Our target is a helix-turn-helix protein from an unclassified Candidatus Kentron, and the sequence may be just one domain of it. The binder is a nanobody, and residues are numbered sequentially along each chain shown.

Target: MIPHVLRLTGCPPPKKPLQPARNTHPIVRRIFLEANEMGWTRRRLAYEMNVDTRTIRRWERGEGLMPRIDQVAGILERMGLSLGVEDA

Starting binder: QVQLQESGGGLVQAGGSLRLSCAASGSISSINARGWYRQAPGKLRELVAAILSLGILIYADSVKGRFTISRDNAKNTVYLQMNSLKAEDTAVYYCNALERENHDPEDYWGQGTQVTVSS

This is the structural model for those sequences.
């Protein structure tokens, strides 16, 4: 399988994927990872999140404020995903 | 530098249950997210469930209510409890770990475990 082979073989990732910075919050990294898996460009992710591409670039660099919780829930919903909280 | 070892896959009848485990070893202090993906033949890999370091969970809508991700931090292990299994849950399941890094960010993946649900 293409994703499995890429990981196992150490092949480089697809050309120009979204590349979140080292200190990007893990939920933002998960969103970017899912966008990459879906083949979305930065422009497509910006469209789906209803923000401009500068906002996506700032989040990618780990700069500025975190996305709002409604933005996170909204993009996850568009990806067929739901938020939850671990039981204590 | 991080190794992920999956276990718990197998063959099960529809309506049955399985519990997958993913033990992490190595330089695990920098891991801040764990998850499960699956890939069926001819389909794209998809996220099934994820758990973030602060206890935030993500579930695919197709498994919500049937699958539960959990962790045992003392054992550096995450689990996927899969209940009410359906034929469409048949796939290779991969665990994943995201690492917070200062230089070379890397995602880590297990080798996968087959889950087969018979009708």
């Amino acid at each position: 399988m293409i994703p499995h082979v890429l990981r196992l073989t150490g092949c480089p990732p697809p050309k120009k994927p979204l590349q979140p910075a080292r200190n990007t919050h893990p939920i933002v990294r998960r969103i970017f990872l899912e966008a990459n898996e879906m083949g979305w460009t930065r422009r497509r992710l910006a469209y789906e999140m209803n923000v401009d591409t500068r906002t996506i670039r700032r989040w990618e660099r780990g700069e500025g404020l975190m996305p709002r919780i409604d933005q996170v829930a909204g993009i996850l919903e568009r990806m067929g995903l739901s938020l939850g909280v671990e039981d204590a | 530098q991080v190794q992920l070892q999956e276990s718990g896959g197998g063959l099960v009848q529809a309506g049955g249950s399985l519990r997958l485990s993913c033990a992490a070893s190595g330089s695990i202090s920098s891991i801040n997210a764990r998850g499960w993906y699956r890939q069926a033949p001819g389909k794209l890999r998809e996220l099934v469930a994820a758990i973030l370091s602060l206890g935030i969970l993500i579930y695919a809508d197709s498994v919500k209510g049937r699958f539960t991700i959990s962790r045992d931090n003392a054992k550096n292990t995450v689990y996927l409890q899969m209940n009410s299994l359906k034929a469409e849950d048949t796939a290779v399941y991969y665990c994943n770990a995201l690492e917070r890094e200062n230089h070379d960010p890397e995602d880590y993946w297990g080798q996968g475990t087959q889950v087969t649900v018979s009708s």

Nothing here was tested at the bench: the structures are computed, and every effect on binding is a model's prediction.

The first round combines three mutations in the binder: A to G at position 50 and I to F at position 56, both in CDR2, and L to Q at position 98 in CDR3. With this trio, the association of the binder with the target is predicted to deteriorate. In the starting design, L98 packs against R29 and R30 on a target helix, while A50 and I56 make only slight contact. The mutant's modelled interface is too uncertain to read. Glutamine is polar where leucine is greasy, which may be part of the problem, but the three changes can't be separated. The starting design stays the working design.

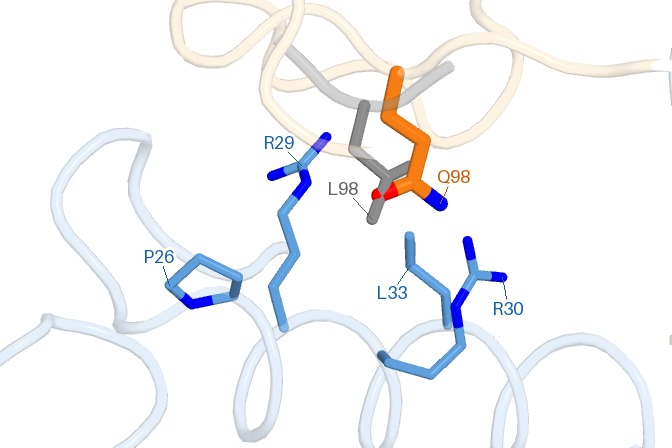
L to Q at position 98, with the old side chain in gray, the new one in orange, and target residues P26, R29, R30 and L33 in blue. Each close-up shows one of several predicted models, with close polar atoms joined by dashes; the text goes by what most predictions agree on, which may be fewer bonds.

Next come I to L at position 51, L to F at position 57, and L to M at position 98. Taken together, they appear to disfavor binding, again as a prediction. Before the change, binder I51 packs on the target's E86. L57 packs on G84, V85 and E86, and its backbone pairs with the backbone of G84 at the target's edge strand. All three replacements are still hydrophobic, so polarity is no explanation, and the model gives no trustworthy new contacts to consult. The working design is unchanged.

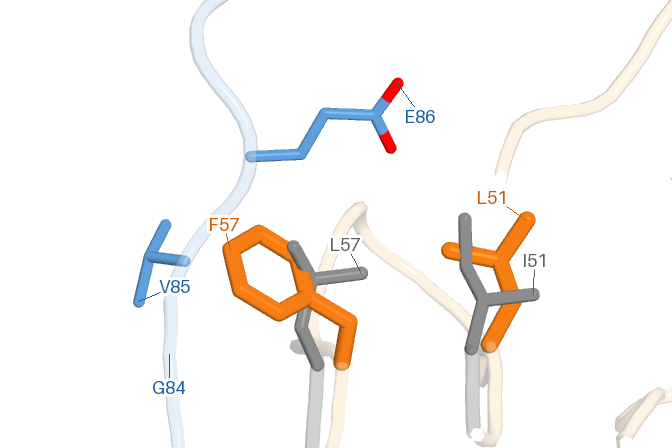
L to F at position 57 and I to L at position 51, shown with target residues G84, V85 and E86.

Now L to H at position 57, N to Y at position 102, and D to Y at position 107. With these in place, the binder is predicted to underperform the running best. We already know L57's strand contacts. In CDR3, N102 has a backbone hydrogen bond to R22, and D107 forms a salt bridge with R29. The new interface can't be read with confidence, but tyrosine carries no charge, so it can't replace that salt bridge, and this probably hurts. None of the three is kept.

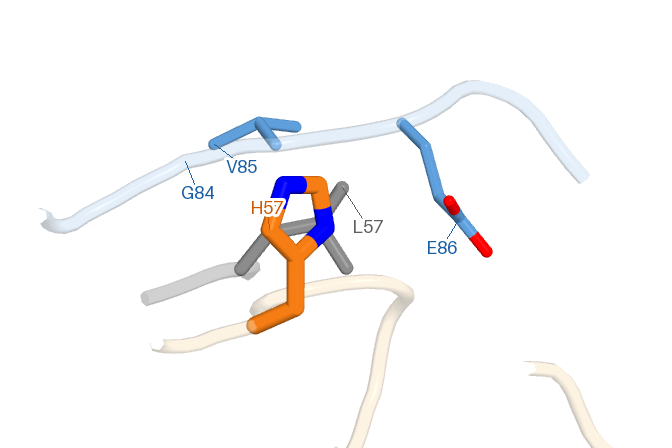
L to H at position 57, shown with target residues G84, V85 and E86.

This round has two mutations: N to D at position 32, in CDR1, and R to Y at position 100, in CDR3. The double mutant's predicted grip on the target is tighter than before. N32 had packed on P26; D32 makes a salt bridge with R29. R100 had hardly met R22 and N23, whereas Y100 packs on both, and its side chain hydrogen-bonds to the backbone of N23. A negative charge facing a positive arginine is a sensible match, though we can't divide the credit between the two. Both mutations carry forward into a new working design.

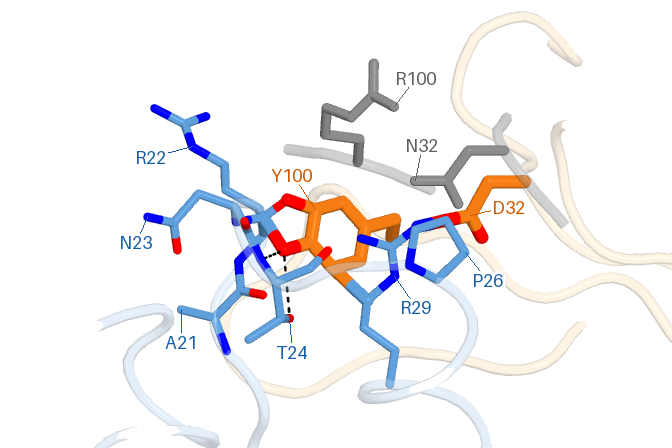
R to Y at position 100 and N to D at position 32, shown with target residues A21, R22, N23, T24, P26 and R29.

On that background we take I to W at position 58, in CDR2, and E to S at position 106, in CDR3. The predicted outcome is a large loss of affinity. I58 sits among I27, R30 and L81 of the target, while E106 has no steady contact at all. The mutant's contacts can't be trusted, but tryptophan is far bulkier than isoleucine and may not fit that space. The pair is dropped.

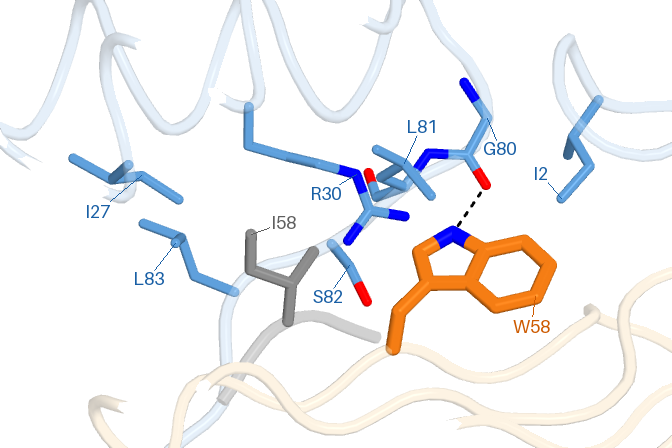
I to W at position 58, shown with target residues I2, I27, R30, G80, L81, S82 and L83.

The next three are G to E at position 55, L to M at position 98, and E to S at position 106. The set is predicted to weaken binding. G55 had paired with E86 through the backbones of both residues; E55 only grazes E86. The nearby salt bridge from binder R71 to E86 goes too. Putting a glutamate beside a glutamate invites repulsion, a likely contributor. Meanwhile position 98 moves from L33 to R29 and R30, and S106 just brushes M1 and I2. The working design stands.

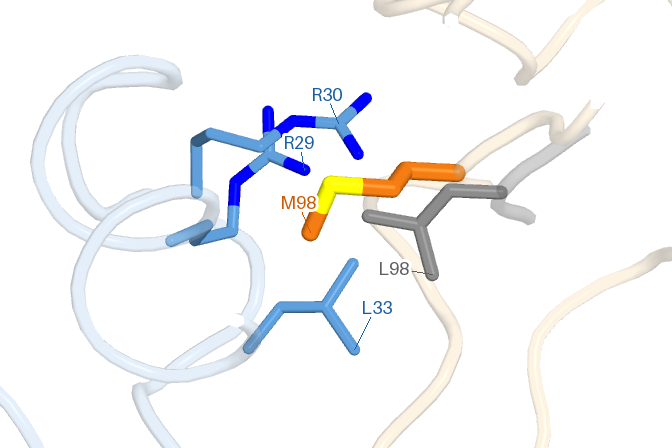
L to M at position 98, shown with target residues R29, R30 and L33.

Here we have A to G at position 33, S to L at position 53, and L to F at position 57. With them, the modelled association seems to deteriorate. G33 gains a backbone hydrogen bond to R30, and L53 trades a faint touch on P26 for one on H25. F57 keeps every contact L57 had, including the backbone pairing with G84. What disappears is the salt bridge between binder R71 and target E86. Losing that charge pair may matter, but the listed contacts leave much unexplained. Nothing is carried forward.

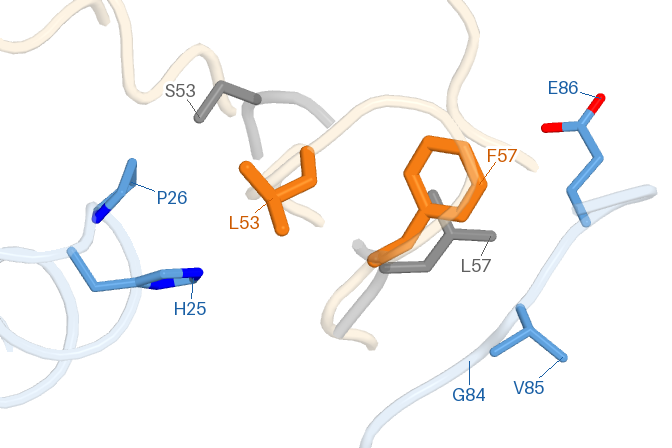
L to F at position 57 and S to L at position 53, shown with target residues H25, P26, G84, V85 and E86.

We return to position 58 with I to V, joined by E to D at position 101 and Y to G at position 108. As a group, they appear to disfavor binding in the prediction. V58 still packs on L81 but gives up I27 and R30. D101 picks up a backbone hydrogen bond to R22, and position 108 has no steady contact either way. Valine is smaller than isoleucine, so it plausibly fills the site less well. The working design keeps its isoleucine.

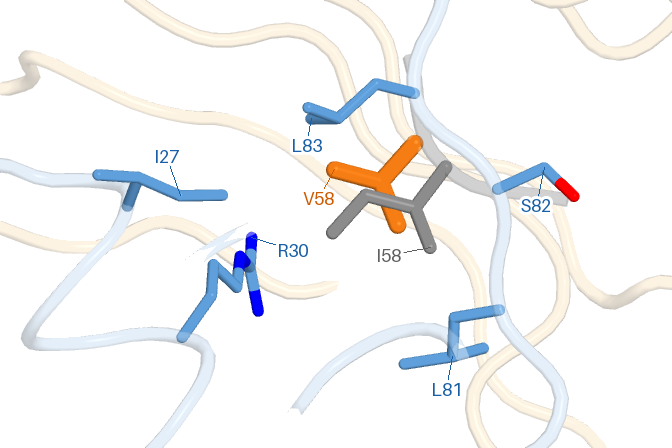
I to V at position 58, shown with target residues I27, R30, L81, S82 and L83.

This time the mutations are D to L at position 32, G to P at position 55, and Y to W at position 100. With all three in place, the binder is predicted to underperform the running best by a wide margin. L32 has no steady target contact, so the salt bridge to R29 is gone. P55 keeps the backbone pairing with E86 and adds V85. W100 packs on N23 and P26, but loses R22 and the hydrogen bond to N23's backbone. Leucine has no charge to offer R29, one likely cost among several possible ones. All three are left behind.

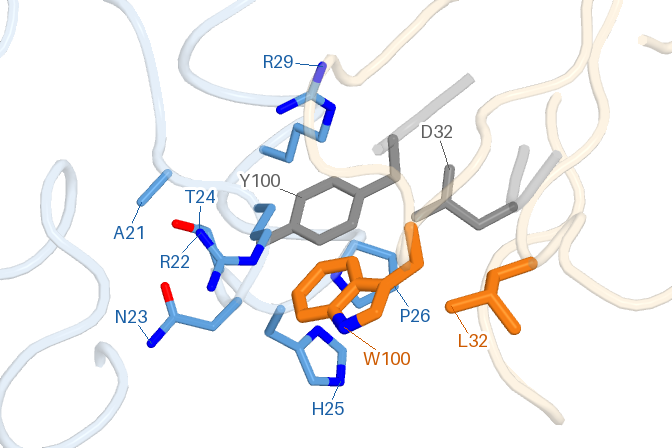
Y to W at position 100 and D to L at position 32, shown with target residues A21, R22, N23, T24, H25, P26 and R29.

Two CDR2 mutations follow: L to A at position 52 and I to T at position 58. The variant's predicted grip is much looser than before. L52 packs on P26 and I27, and I58 on I27, R30 and L81. We have no dependable contacts for the replacements, but both shrink a hydrophobic side chain, and threonine adds polarity, so lost greasy packing is a reasonable suspicion. The design doesn't move.

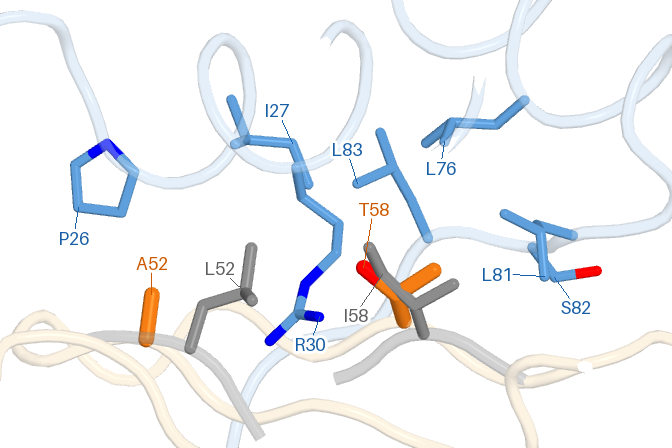
I to T at position 58 and L to A at position 52, shown with target residues P26, I27, R30, L76, L81, S82 and L83.

Now L to Y at position 57 and N to D at position 96, in CDR3. The predicted outcome is a loss of affinity. Y57 keeps the backbone pairing with G84, yet packs only on E86. D96 gains a salt bridge with R30, and elsewhere D107 pairs with R29, E99 gains a backbone hydrogen bond to R29, and Y100 reaches P26. Against that, D32 loses R29 and R71 loses E86. Opposite charges suit D96 and R30, so the contacts alone don't settle why the pair falls short. The previous version remains.

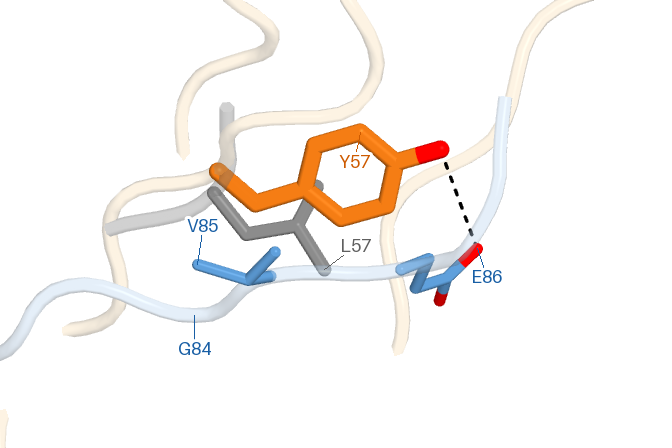
L to Y at position 57, shown with target residues G84, V85 and E86.

Three neighbors in CDR3 change next: D to I at position 104, P to A at position 105, and D to R at position 107. Together they are predicted to improve binding. D107 had sat near E37, two negative charges side by side. R107 instead forms a salt bridge with E37, although it also lies near the positive R30. Position 104 has no steady contact before or after, and P105's slight touch on K16 vanishes. The whole pose shifts: L54 now packs on P26 and I56 on I27, while I58 leaves I27. Reversing the charge at 107 is an attractive explanation, but it isn't isolated. All three join the working design.

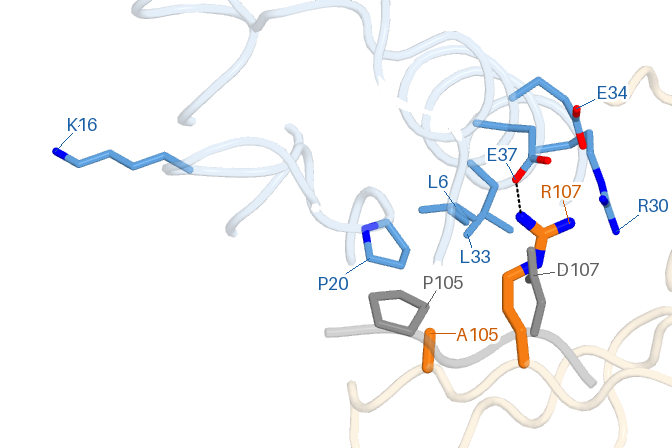
D to R at position 107 and P to A at position 105, shown with target residues L6, K16, P20, R30, L33, E34 and E37.

From there, we try I to L at position 58 and H to D at position 103. With this pair, the association is predicted to improve. I58 had packed on R30, L81 and L83; L58 keeps R30 and L83. D103 lightly touches Q19 and R22, where H103 had no steady contact, and Y100 gains a backbone hydrogen bond to R22. Leucine preserves isoleucine's size and greasiness, which may let the site tolerate it, while aspartate suits the positive R22. Which one helps remains open. Both are kept.

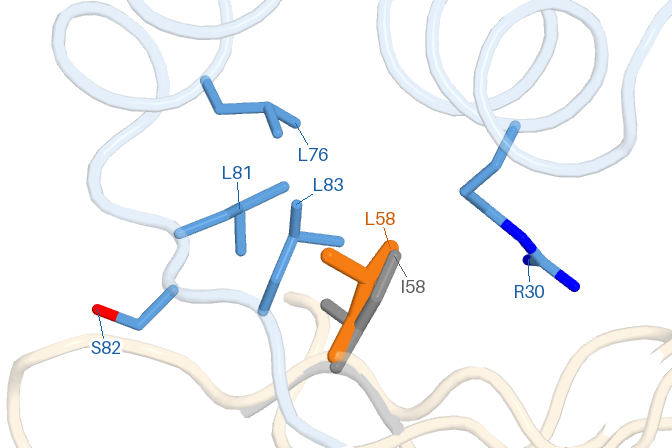
I to L at position 58, shown with target residues R30, L76, L81, S82 and L83.

The next set is L to D at position 52, E to I at position 99, and N to G at position 102. Taken together, they appear to be binding-neutral, by prediction. L52 had packed on P26, I27 and R30; D52 keeps only R30, now with a salt bridge. D32 also pairs with R30, but Y37 and S53 lose hydrogen bonds to R30 and R29. The new charge attraction may offset the lost hydrophobic packing. I99 finds no steady contact and G102 only grazes R22. The working design is retained.

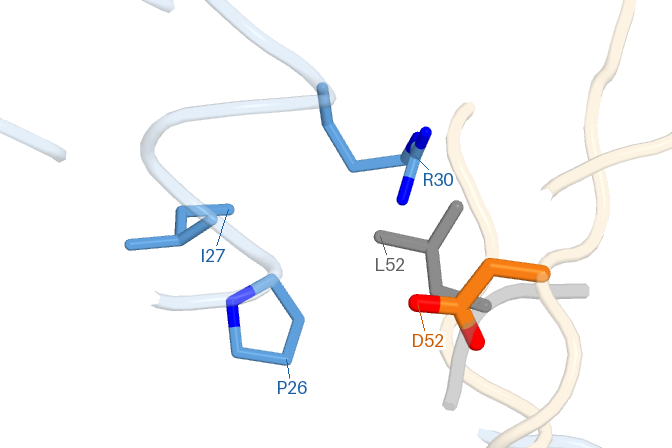
L to D at position 52, shown with target residues P26, I27 and R30.

Consider L to S at position 57, Y to F at position 59, and Y to F at position 100. With these in place, the binder is predicted to underperform the running best. S57 keeps the backbone pairing with G84 but loses all its packing, and F59 keeps its pairing with S82 while adding G84. F100 holds on to R29 alone, losing P20, A21 and R22. Phenylalanine lacks tyrosine's hydroxyl, so it can't supply the side-chain hydrogen bond to P20's backbone, a likely part of the loss. None of these mutations advances.

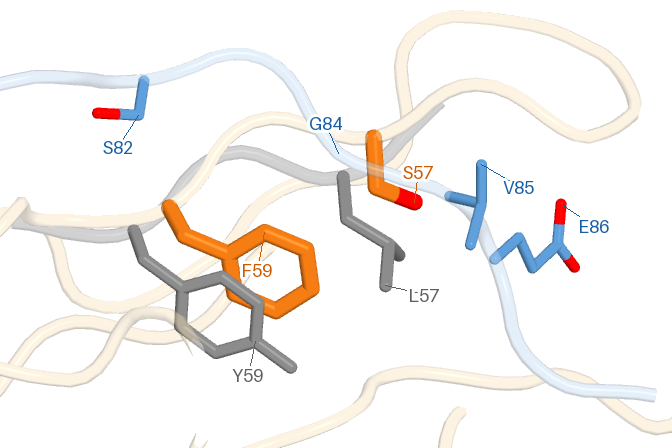
L to S at position 57 and Y to F at position 59, shown with target residues S82, G84, V85 and E86.

We now see E to I at position 99 and N to G at position 102 without the change at 52. The variant's predicted grip is no tighter or looser than before. Again, I99 has no steady contact and G102 barely meets R22. Y37's packing on E37 and Y100's backbone hydrogen bond to R22 drop out, yet the prediction hardly moves, and the contacts don't say why. Since adding L52D to this pair also left the prediction about level, that mutation seems to cost little here. The working design stays put.

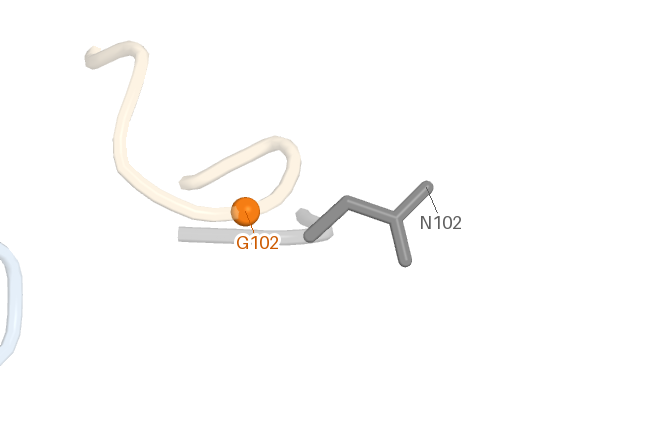
N to G at position 102, with no target residue close enough to be drawn.

Next, S to I at position 53, L to F at position 57, and D to Y at position 103. The predicted outcome is a large loss of affinity. S53 had a hydrogen bond to R29; I53 packs on P26 instead. F57 once more reproduces L57's contacts, and Y103 packs on R22. Losses include the backbone pairing between G55 and E86 and Y100's backbone hydrogen bond to R22. Isoleucine's side chain can't hydrogen-bond, which probably accounts for some of the damage. All three are rejected.

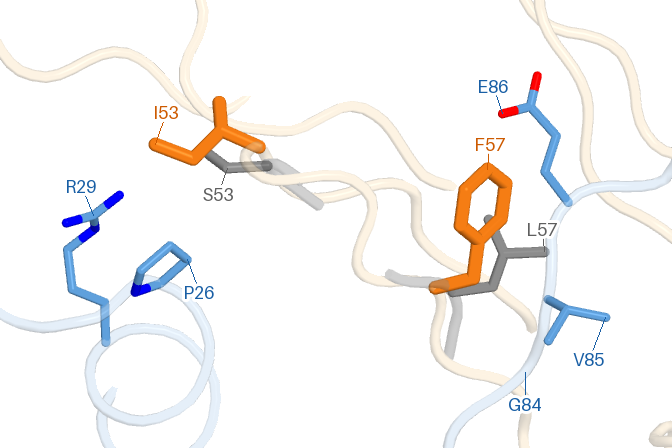
L to F at position 57 and S to I at position 53, shown with target residues P26, R29, G84, V85 and E86.

We then have A to Y at position 50, N to E at position 102, and R to A at position 107. Together, they are predicted to weaken binding. Y50 packs on R30 and E102 brushes R22, but A107 has no steady contact. Alanine is uncharged, so the salt bridge with E37 is lost, a plausible main cost. Y37's packing on E34 and Y100's backbone hydrogen bond to R22 go as well. The working design survives intact.

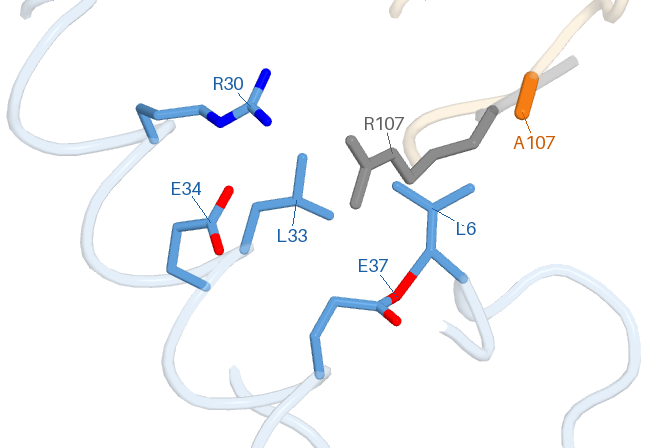
R to A at position 107, shown with target residues L6, R30, L33, E34 and E37.

That leaves the version with D32, L58, Y100, D103, I104, A105 and R107 as the overall best, predicted to be a far stronger binder than the start.

Best design: QVQLQESGGGLVQAGGSLRLSCAASGSISSIDARGWYRQAPGKLRELVAAILSLGILLYADSVKGRFTISRDNAKNTVYLQMNSLKAEDTAVYYCNALEYENDIAERYWGQGTQVTVSS

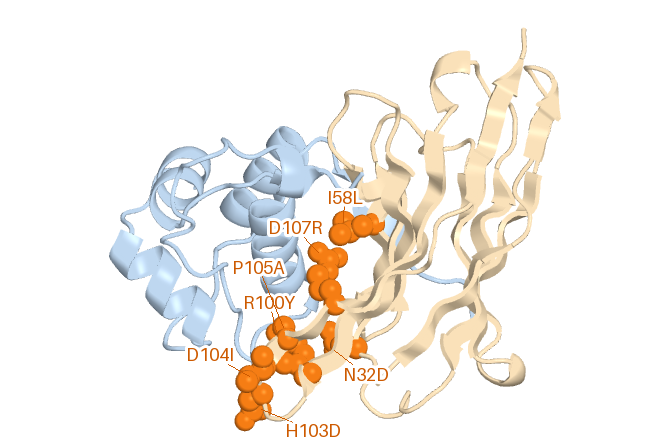
The whole final complex, with the target in pale blue, the binder in pale orange, and side chains that differ from the start as orange spheres.

So what does this target want from a binder? The predictions favor matching its charges. R29 and R30 on the helix welcome negative or hydrogen-bonding partners, here D32, S53 and Y37. E37 wants a positive one, supplied by R45 and R107, and R71 does the same for E86. At 107, the arginine came out ahead in company, while tyrosine and alanine sat in losing sets.

Along the strand, the predictions favor leaving CDR2's backbone pairings alone. Keep leucine at 57: phenylalanine, tyrosine, histidine and serine all appeared in weaker combinations, even when the backbone pairing survived. Keep glycine at 55, with the caution that its replacements were never tested alone. Position 58 favors a mid-sized greasy side chain, leucine or isoleucine, over tryptophan, valine or threonine. Position 52 is more forgiving: leucine packs there, and aspartate can pair with R30, but the set containing alanine did badly.

In CDR3, tyrosine at 100 looks best, combining an aromatic face with a hydroxyl; the sets with tryptophan or phenylalanine fell behind. Leucine at 98 is also the safer choice, although neither glutamine nor methionine was isolated. What to avoid, then, is like charge facing like, uncharged side chains where a salt bridge is available, and poorly sized residues at 58. Contacts alone don't explain every result, so these are preferences to test, not rules.